The target is the EVE domain-containing protein from Dethiobacter alkaliphilus.

Target sequence: MIKVGRYYIKKHYRTEEEYPGPEGIHFTRRAAGVAGRFAECGGFLLYEAGQRDGKGPVGAKCVYGYGVVAGEPVEVEPPRVANGKEYPLVVPVEIKKRLADRGQGIPLVILKEEFGIQMRPTLGGVMEISREVFAELQGRIDLLEGEEKK

Starting minibinder: SEEEEDAELAKLDAEELLGLKDEVKSQLAVPRTRKMARYLLKYMDILAKVKDPEDKEDLRKFIVSPLKTFRRVVRAAARAAAAGITLDDPND

Computed backbone of the complex, before any changes:
Amino acid sequence: MIKVGRYYIKKHYRTEEEYPGPEGIHFTRRAAGVAGRFAECGGFLLYEAGQRDGKGPVGAKCVYGYGVVAGEPVEVEPPRVANGKEYPLVVPVEIKKRLADRGQGIPLVILKEEFGIQMRPTLGGVMEISREVFAELQGRIDLLEGEEKK
Amino acid sequence: SEEEEDAELAKLDAEELLGLKDEVKSQLAVPRTRKMARYLLKYMDILAKVKDPEDKEDLRKFIVSPLKTFRRVVRAAARAAAAGITLDDPND
């Protein structure tokens, strides 16, 4: 059965350290409901936000990839820690494409001006978009240079 | 050289990039480049109207890479035509 459902942008800030565990979208305990809904999605875009409160690494402010969910939310121990918060919940994902240079992604200004997307704080960093918006942005990412596979 | 042309694109400010609109428009009738041309023109239209300096710079920087790819595809099609072969449309 093809998973047909809602589509999301998953927003995150750039971090200085990579999490060593399996690839997934991490959520705080407070966002458990969002993690459950996210795990049912038909697809998602990856968005790296600029800078948290004017501090820390400066992110790309762009959509740089997309993927699909690969499993149910699971609890991890020890929880991932990023920016002073614990993220004990992980939704496993398969990243279908990630750009070679995140700085070359589809910038926030296009999301705002063409698609009317307002980047507001959201629980879990998850923001719903239409299937049509997802498909359009996915197609544009496909025209950009992705990470090499082998 | 292509390398020099690509380096010059990265140096263009927003007004200079907008000056390339006619070059991009010329490829709307060509199936191989039509989709790229449509996206580039849309981005250029947004670039022309955006007033926030940070947004304008973000968009200016973004346009450079697709424009390099666009020119590369246009050049490849021209070389193939000179050699008597037809390239498939990669965007259909």

All structures here were modeled, so every effect on binding is a prediction and not a measurement.

## Round 1

The binder received glutamate in place of Lys42, glutamate in place of Asp58 and tyrosine in place of Lys61. Lys42 had formed a salt bridge with target Glu114, close to Arg140. Asp58 had paired with the target's Lys61, while the binder's own Lys61 only grazed target Gln104.

The set was predicted to diminish binding sharply, and the starting design remained the parent. No reliable complex emerged. Glutamate at 42 may have turned attraction to Glu114 into repulsion.

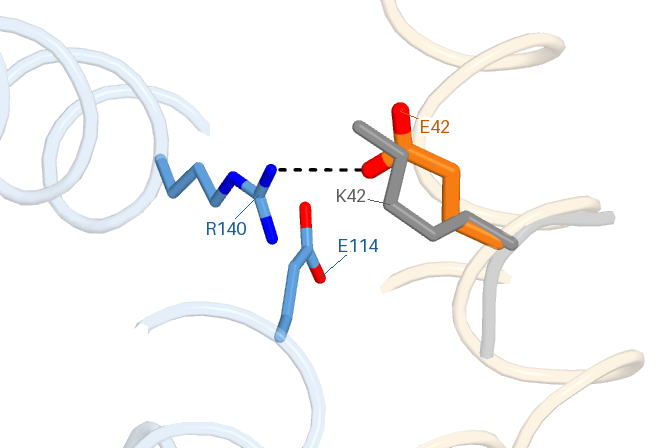
Glutamate in place of Lys42 near target Glu114 and Arg140, with the old side chain gray, the new one orange and target residues blue. The close-ups each come from a single predicted structure, whose polar contacts are dashed; the text follows the consensus of the predictions, so the two can differ.

## Round 2

Histidine went in place of Tyr39 and arginine in place of Leu59. Tyr39, on the binder's third helix, had hydrogen-bonded to target Glu136 and rested against Arg140 and Leu143. Leu59, on the fourth, had covered target Val109 and Ile110.

Predicted binding fell steeply. The variant could not be placed with confidence, perhaps because histidine lacked tyrosine's reach or because arginine put a charge on a nonpolar patch.

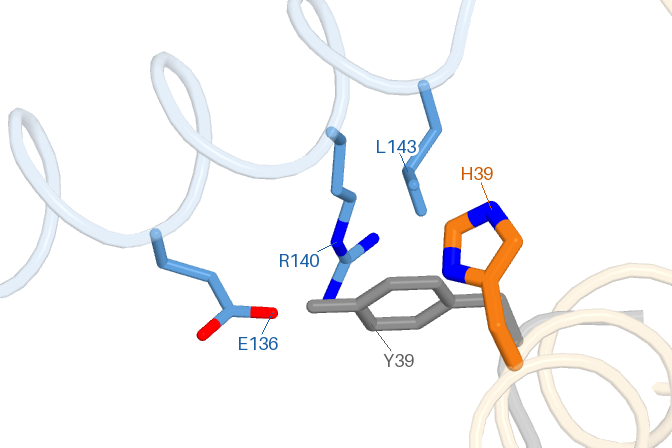
Histidine in place of Tyr39, overlaid on the parent's pose beside target Glu136, Arg140 and Leu143.

## Round 3

This round put glutamate in place of Tyr43, serine in place of Leu59 and leucine in place of Ser65. Tyr43 had lain against target Ile110 and Arg140, Leu59 against Val109 and Ile110, and Ser65 had brushed Gln104.

Together they were predicted to diminish binding greatly, with no dependable pose. Stripping both hydrophobic side chains from target Ile110 was a plausible cause.

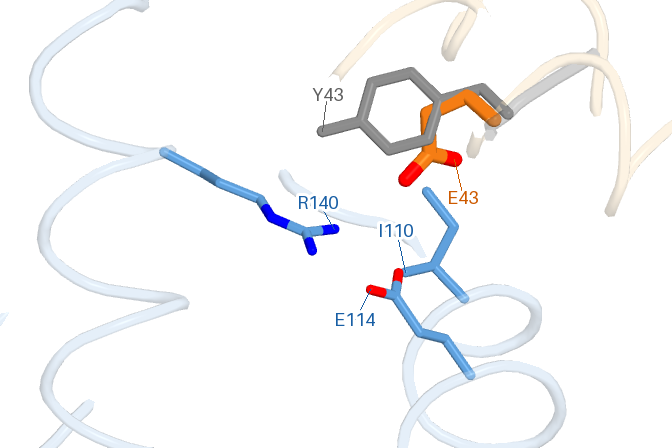
Glutamate in place of Tyr43, overlaid on the parent's pose near target Ile110, Glu114 and Arg140.

## Round 4

The mutations were serine in place of Ile46, aspartate in place of Glu54 and asparagine in place of Leu59. The old residues had met target Glu113, Lys61 (through a salt bridge) and the Val109 and Ile110 patch, respectively.

A large loss of binding was predicted. The binder docked differently, with Ser46 and Asn59 against target Leu143 and Asp54 unpaired. The smaller polar side chains probably could not hold the original site.

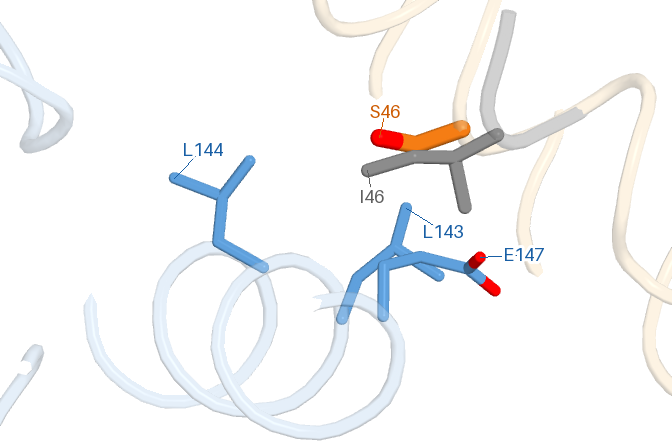
Serine in place of Ile46 near target Leu143, Leu144 and Glu147, with the parent overlaid on the new pose.

## Round 5

Threonine was introduced in place of both Lys49, which had no consistent target partner, and Ser65, which had skimmed target Gln104.

Predicted binding was essentially unchanged, and the parent was kept. Thr65 hydrogen-bonded to target Gln104, Thr49 stayed free, and binder Val50 left target Val109. A hydrogen bond at the exposed rim may be worth little, since water competes for it.

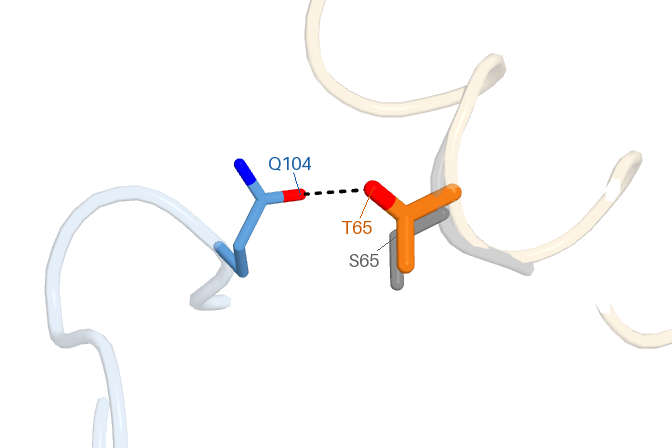
Threonine in place of Ser65 beside target Gln104.

## Round 6

The binder took tryptophan in place of Tyr43, which had touched target Ile110 and Arg140, and isoleucine in place of its Lys61, which had just reached target Gln104.

The pair was predicted to diminish binding severely. No convincing complex formed. Tryptophan may have fitted tyrosine's space poorly, though the mutation at 61 could also have contributed.

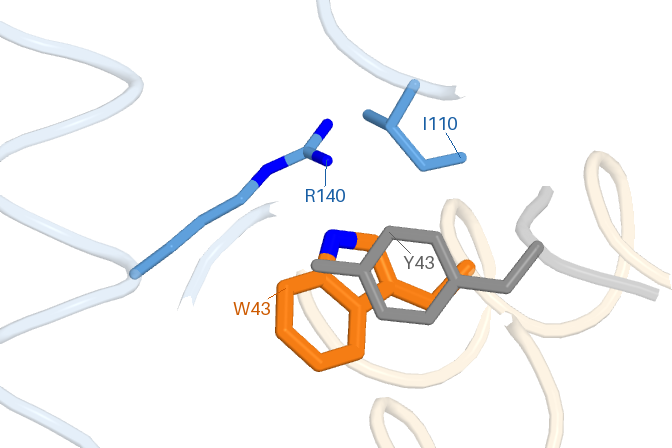
Tryptophan in place of Tyr43 with target Ile110 and Arg140.

## Round 7

Serine went in place of Tyr39 and tryptophan in place of Glu54. Tyr39 had engaged target Glu136, Arg140 and Leu143, and Glu54 had paired with target Lys61.

These mutations were predicted to diminish binding plainly. Ser39 lost the hydrogen bond and only grazed Arg140 and Leu143, while Trp54 found no partner. The loss of ring packing, of the salt bridge or of both probably accounted for the decline.

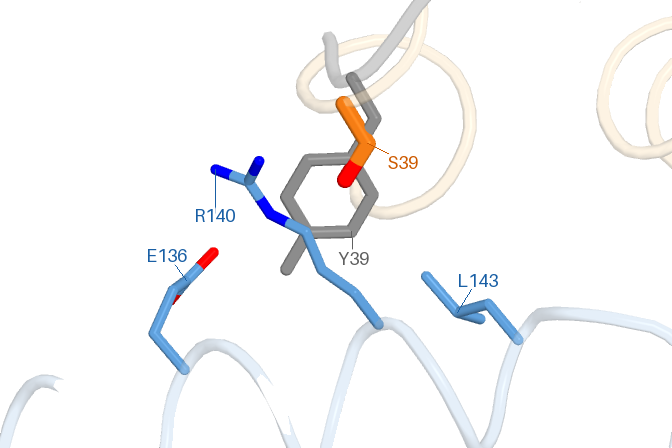
Serine in place of Tyr39 facing target Glu136, Arg140 and Leu143.

## Round 8

This round tried aspartate in place of Lys42, arginine in place of Glu54 and serine in place of Asp55. The old residues had formed salt bridges with target Glu114, Lys61 and Lys112, respectively, and Asp55 had also touched Val109.

Binding was predicted to drop heavily. Asp42 sat near the like-charged Glu114, Arg54 was unengaged, and Ser55 kept only Val109. Binder Phe62 also slipped off target Ile110. Disrupted charge pairing was the likeliest reason.

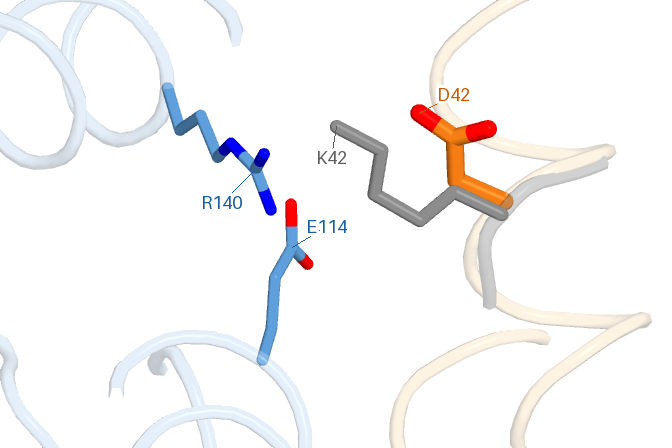
Aspartate in place of Lys42 near target Glu114 and Arg140.

## Round 9

The variant carried phenylalanine in place of Tyr39, aspartate in place of Glu54 and tryptophan in place of Phe62. Tyr39 had bonded to target Glu136 and Glu54 to target Lys61. Phe62 had lain across the target's Gly105, Ile106 and Pro107 loop and touched Ile110.

Conservative as they looked, the mutations were predicted to diminish binding greatly. Phe39 and Asp54 both disengaged. Trp62 kept Pro107 and Ile110 and hydrogen-bonded to the Gly105 backbone. Binder Tyr43 traded its packing against target Arg140 for hydrogen bonds to Arg140 and Glu114, and binder Val50 reached Glu113. These gains apparently could not offset the lost contacts.

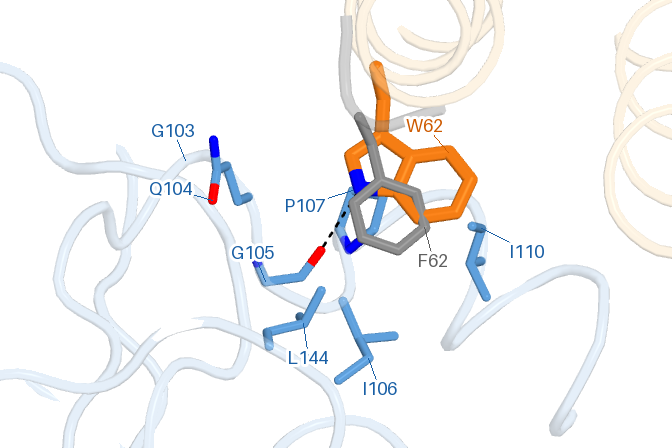
Tryptophan in place of Phe62 beside the target loop from Gly103 to Pro107, with Ile110 and Leu144.

## Round 10

Lysine went in place of Tyr39, tyrosine in place of Ile46 and isoleucine in place of Leu59. Tyr39 had met target Glu136, Arg140 and Leu143, Ile46 had met Glu113, and Leu59 had covered Val109 and Ile110.

The prediction was a steep loss of binding, without a trustworthy pose. Lysine offered no ring and may have been repelled by Arg140, but either of the other mutations could have spoiled the fit.

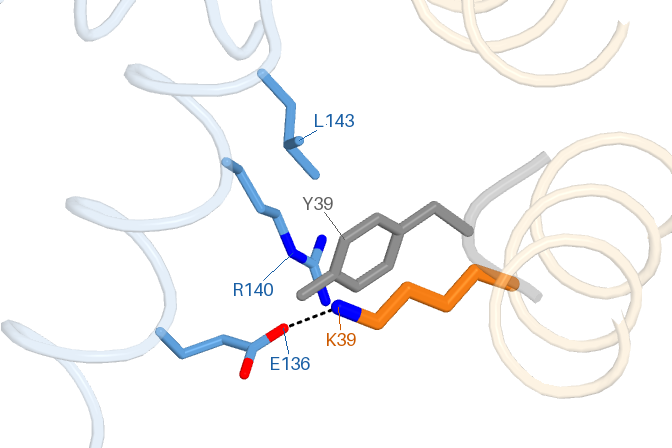
Lysine in place of Tyr39 near target Glu136, Arg140 and Leu143.

## Round 11

The mutations were alanine in place of Asp55, glutamate in place of Asp58 and tyrosine in place of Phe62. Asp55 had contacted target Val109 and Lys112, Asp58 target Lys61, and Phe62 the Gly105 to Pro107 loop and Ile110.

Binding was predicted to hold about level, so the parent stayed. The binder had shifted, however: Tyr62 now lay against target Glu136, Gly139, Arg140 and Leu143, with Ala55 and Glu58 unengaged. That was the surface Tyr39 had occupied, suggesting that it suited a tyrosine ring.

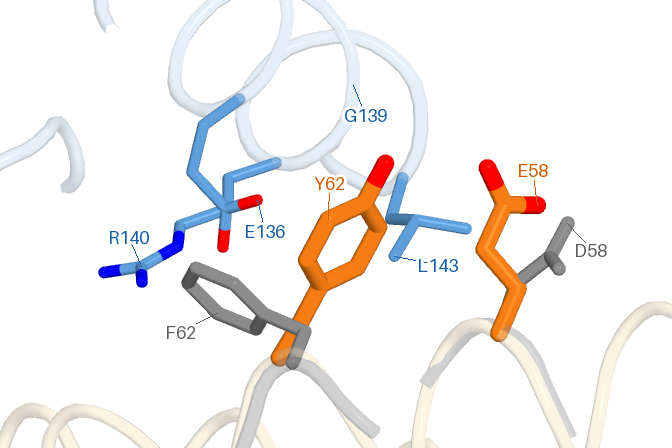
Tyrosine in place of Phe62 and glutamate in place of Asp58, with target Glu136, Gly139, Arg140 and Leu143 and the parent overlaid on the new pose.

## Round 12

Glutamate in place of Asp58 and tyrosine in place of Phe62 were tried again, with Asp55 retained. The old residues had contacted target Lys61 and the surface around Pro107, respectively.

This pair was predicted to diminish binding markedly. In the original pose, Glu58 kept the salt bridge and Tyr62 spanned target Gln104 to Pro107 but missed Ile110. Binder Ile46 gained Ile110 and Ser65 bonded to Gln104, while Val50 lost Val109 and Glu54 lost target Lys61. The longer side chains may have fitted this pose poorly, a problem that round 11 could have escaped by docking differently.

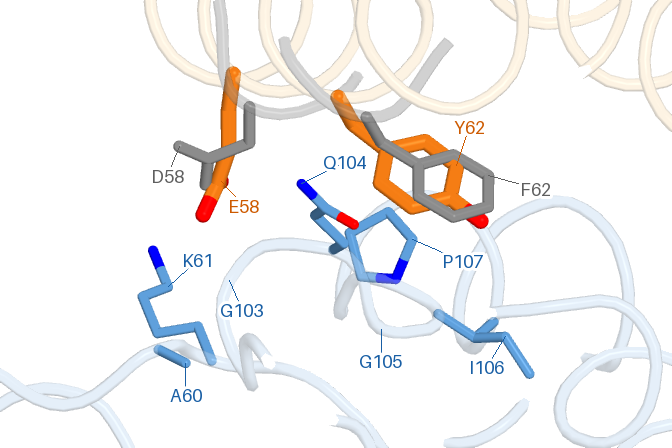
Tyrosine in place of Phe62 and glutamate in place of Asp58, with target Ala60, Lys61 and Gly103 to Pro107.

## Round 13

The third helix received arginine in place of Lys42, methionine in place of Tyr43 and histidine in place of Ile46. Lys42 had paired with target Glu114, Tyr43 had touched Ile110 and Arg140, and Ile46 had leaned on Glu113.

Predicted binding was far weaker, and no arrangement was reliable. Arginine preserved the charge, so altered shape along this helix face seemed the likelier cause.

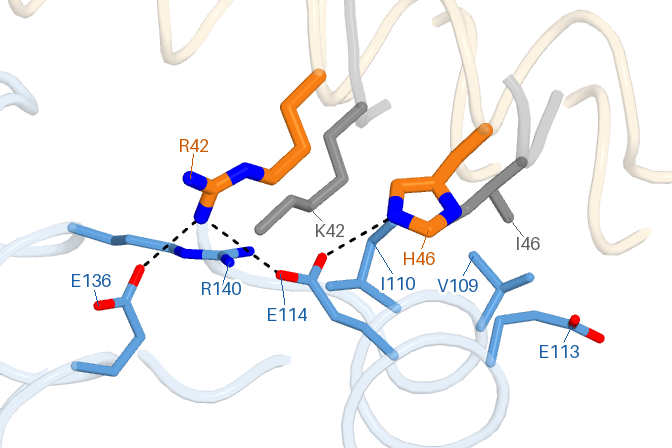
Arginine in place of Lys42 and histidine in place of Ile46, with target Val109, Ile110, Glu113, Glu114, Glu136 and Arg140.

## Round 14

Glutamine went in place of Glu16, on the binder's second helix, and alanine in place of Val73, on the fourth. Neither old residue had touched the target consistently.

The pair was predicted to boost binding clearly, and this variant became the parent. The new residues also stayed off the target, so contacts did not explain the gain. An effect on the binder's own fold was possible.

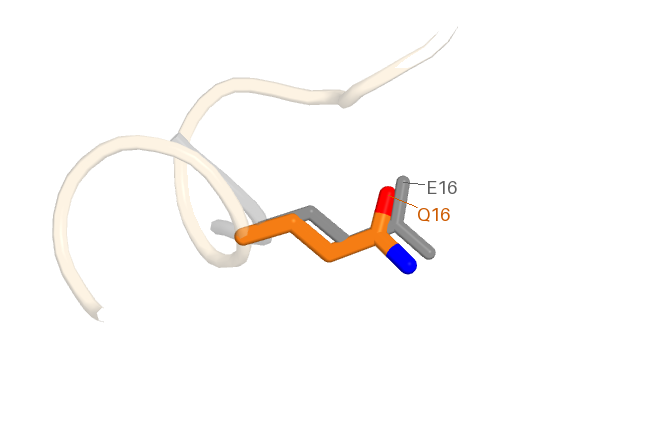
Glutamine in place of Glu16, with no target residue near enough to show.

## Round 15

The new parent took glutamine in place of Lys42 and histidine in place of Leu59. Lys42 had paired with target Glu114, and Leu59 had covered Val109 and Ile110.

These mutations were predicted to diminish binding substantially and were dropped. In a changed pose, Gln42 hydrogen-bonded to the target's Gln104 backbone and touched Leu144, while His59 met Leu143. Losing a salt bridge and a hydrophobic anchor together probably released the original site.

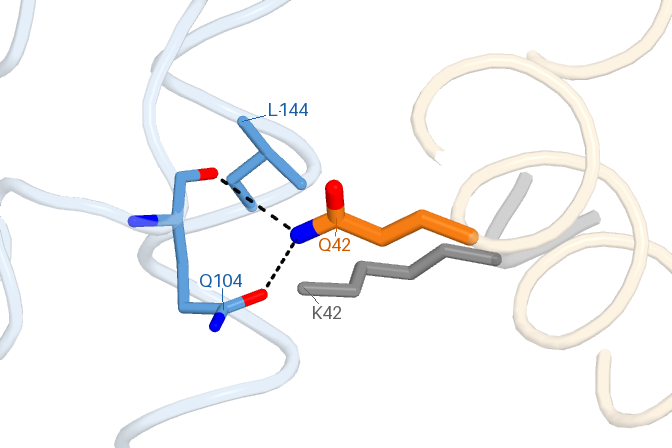
Glutamine in place of Lys42 near target Gln104 and Leu144, with the parent overlaid on the new pose.

## Round 16

The fourth helix received isoleucine in place of Pro66, isoleucine in place of Thr69 and valine in place of Thr86. Pro66 had brushed target Leu144, and neither threonine had a lasting target contact.

A clear boost to binding was predicted, and the mutations were kept. Ile66 settled against target Leu144 and Ile69 against Glu147, while Val86 remained free. Binder Met36 also reached Glu147 and Tyr43 hydrogen-bonded to Arg140, although Val50 left Val109 and Phe62 left Ile110. Broader packing probably helped, and removing proline may have steadied the helix, but no mutation was tested alone.

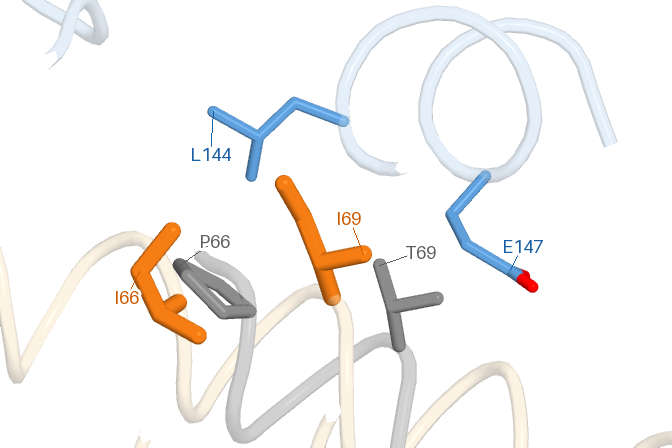
Isoleucine in place of both Pro66 and Thr69, with target Leu144 and Glu147.

## What the predictions favored

The best design combined the mutations of rounds 14 and 16. Its modeled interface was confident, and it was predicted to bind far better than the start.

Final sequence: SEEEEDAELAKLDAEQLLGLKDEVKSQLAVPRTRKMARYLLKYMDILAKVKDPEDKEDLRKFIVSILKIFRRAVRAAARAAAAGIVLDDPND

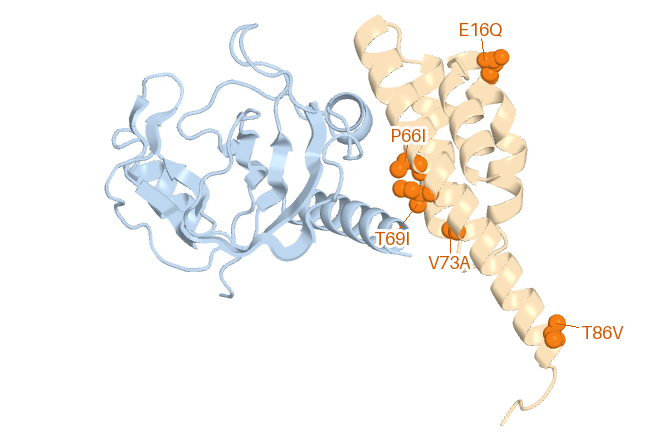
The final complex, with the target pale blue, the binder pale orange and side chains that differ from the start as orange spheres.

The predictions favored a hydrophobic center on the binder: Leu59 on target Val109 and Ile110, Phe62 on the Gly105 to Pro107 loop, and Ile46 against Glu113. Tyrosines at 39 and 43 supplied rings for packing and hydroxyls for target Glu136 and Arg140. Nonpolar side chains at 66 and 69 extended the interface to target Leu144 and Glu147. Around the edge, the favored charges were lysine at 42 for target Glu114, acids at 54 and 58 for target Lys61, and an acid at 55 for Lys112.

Because mutations always came in groups, the case for each position remained an inference. The predictions argued against polar residues at 59, acids at 42, replacing either tyrosine, and giving up established packing or salt bridges for new hydrogen bonds. They favored leaving the center intact and adding nonpolar contact at its margin.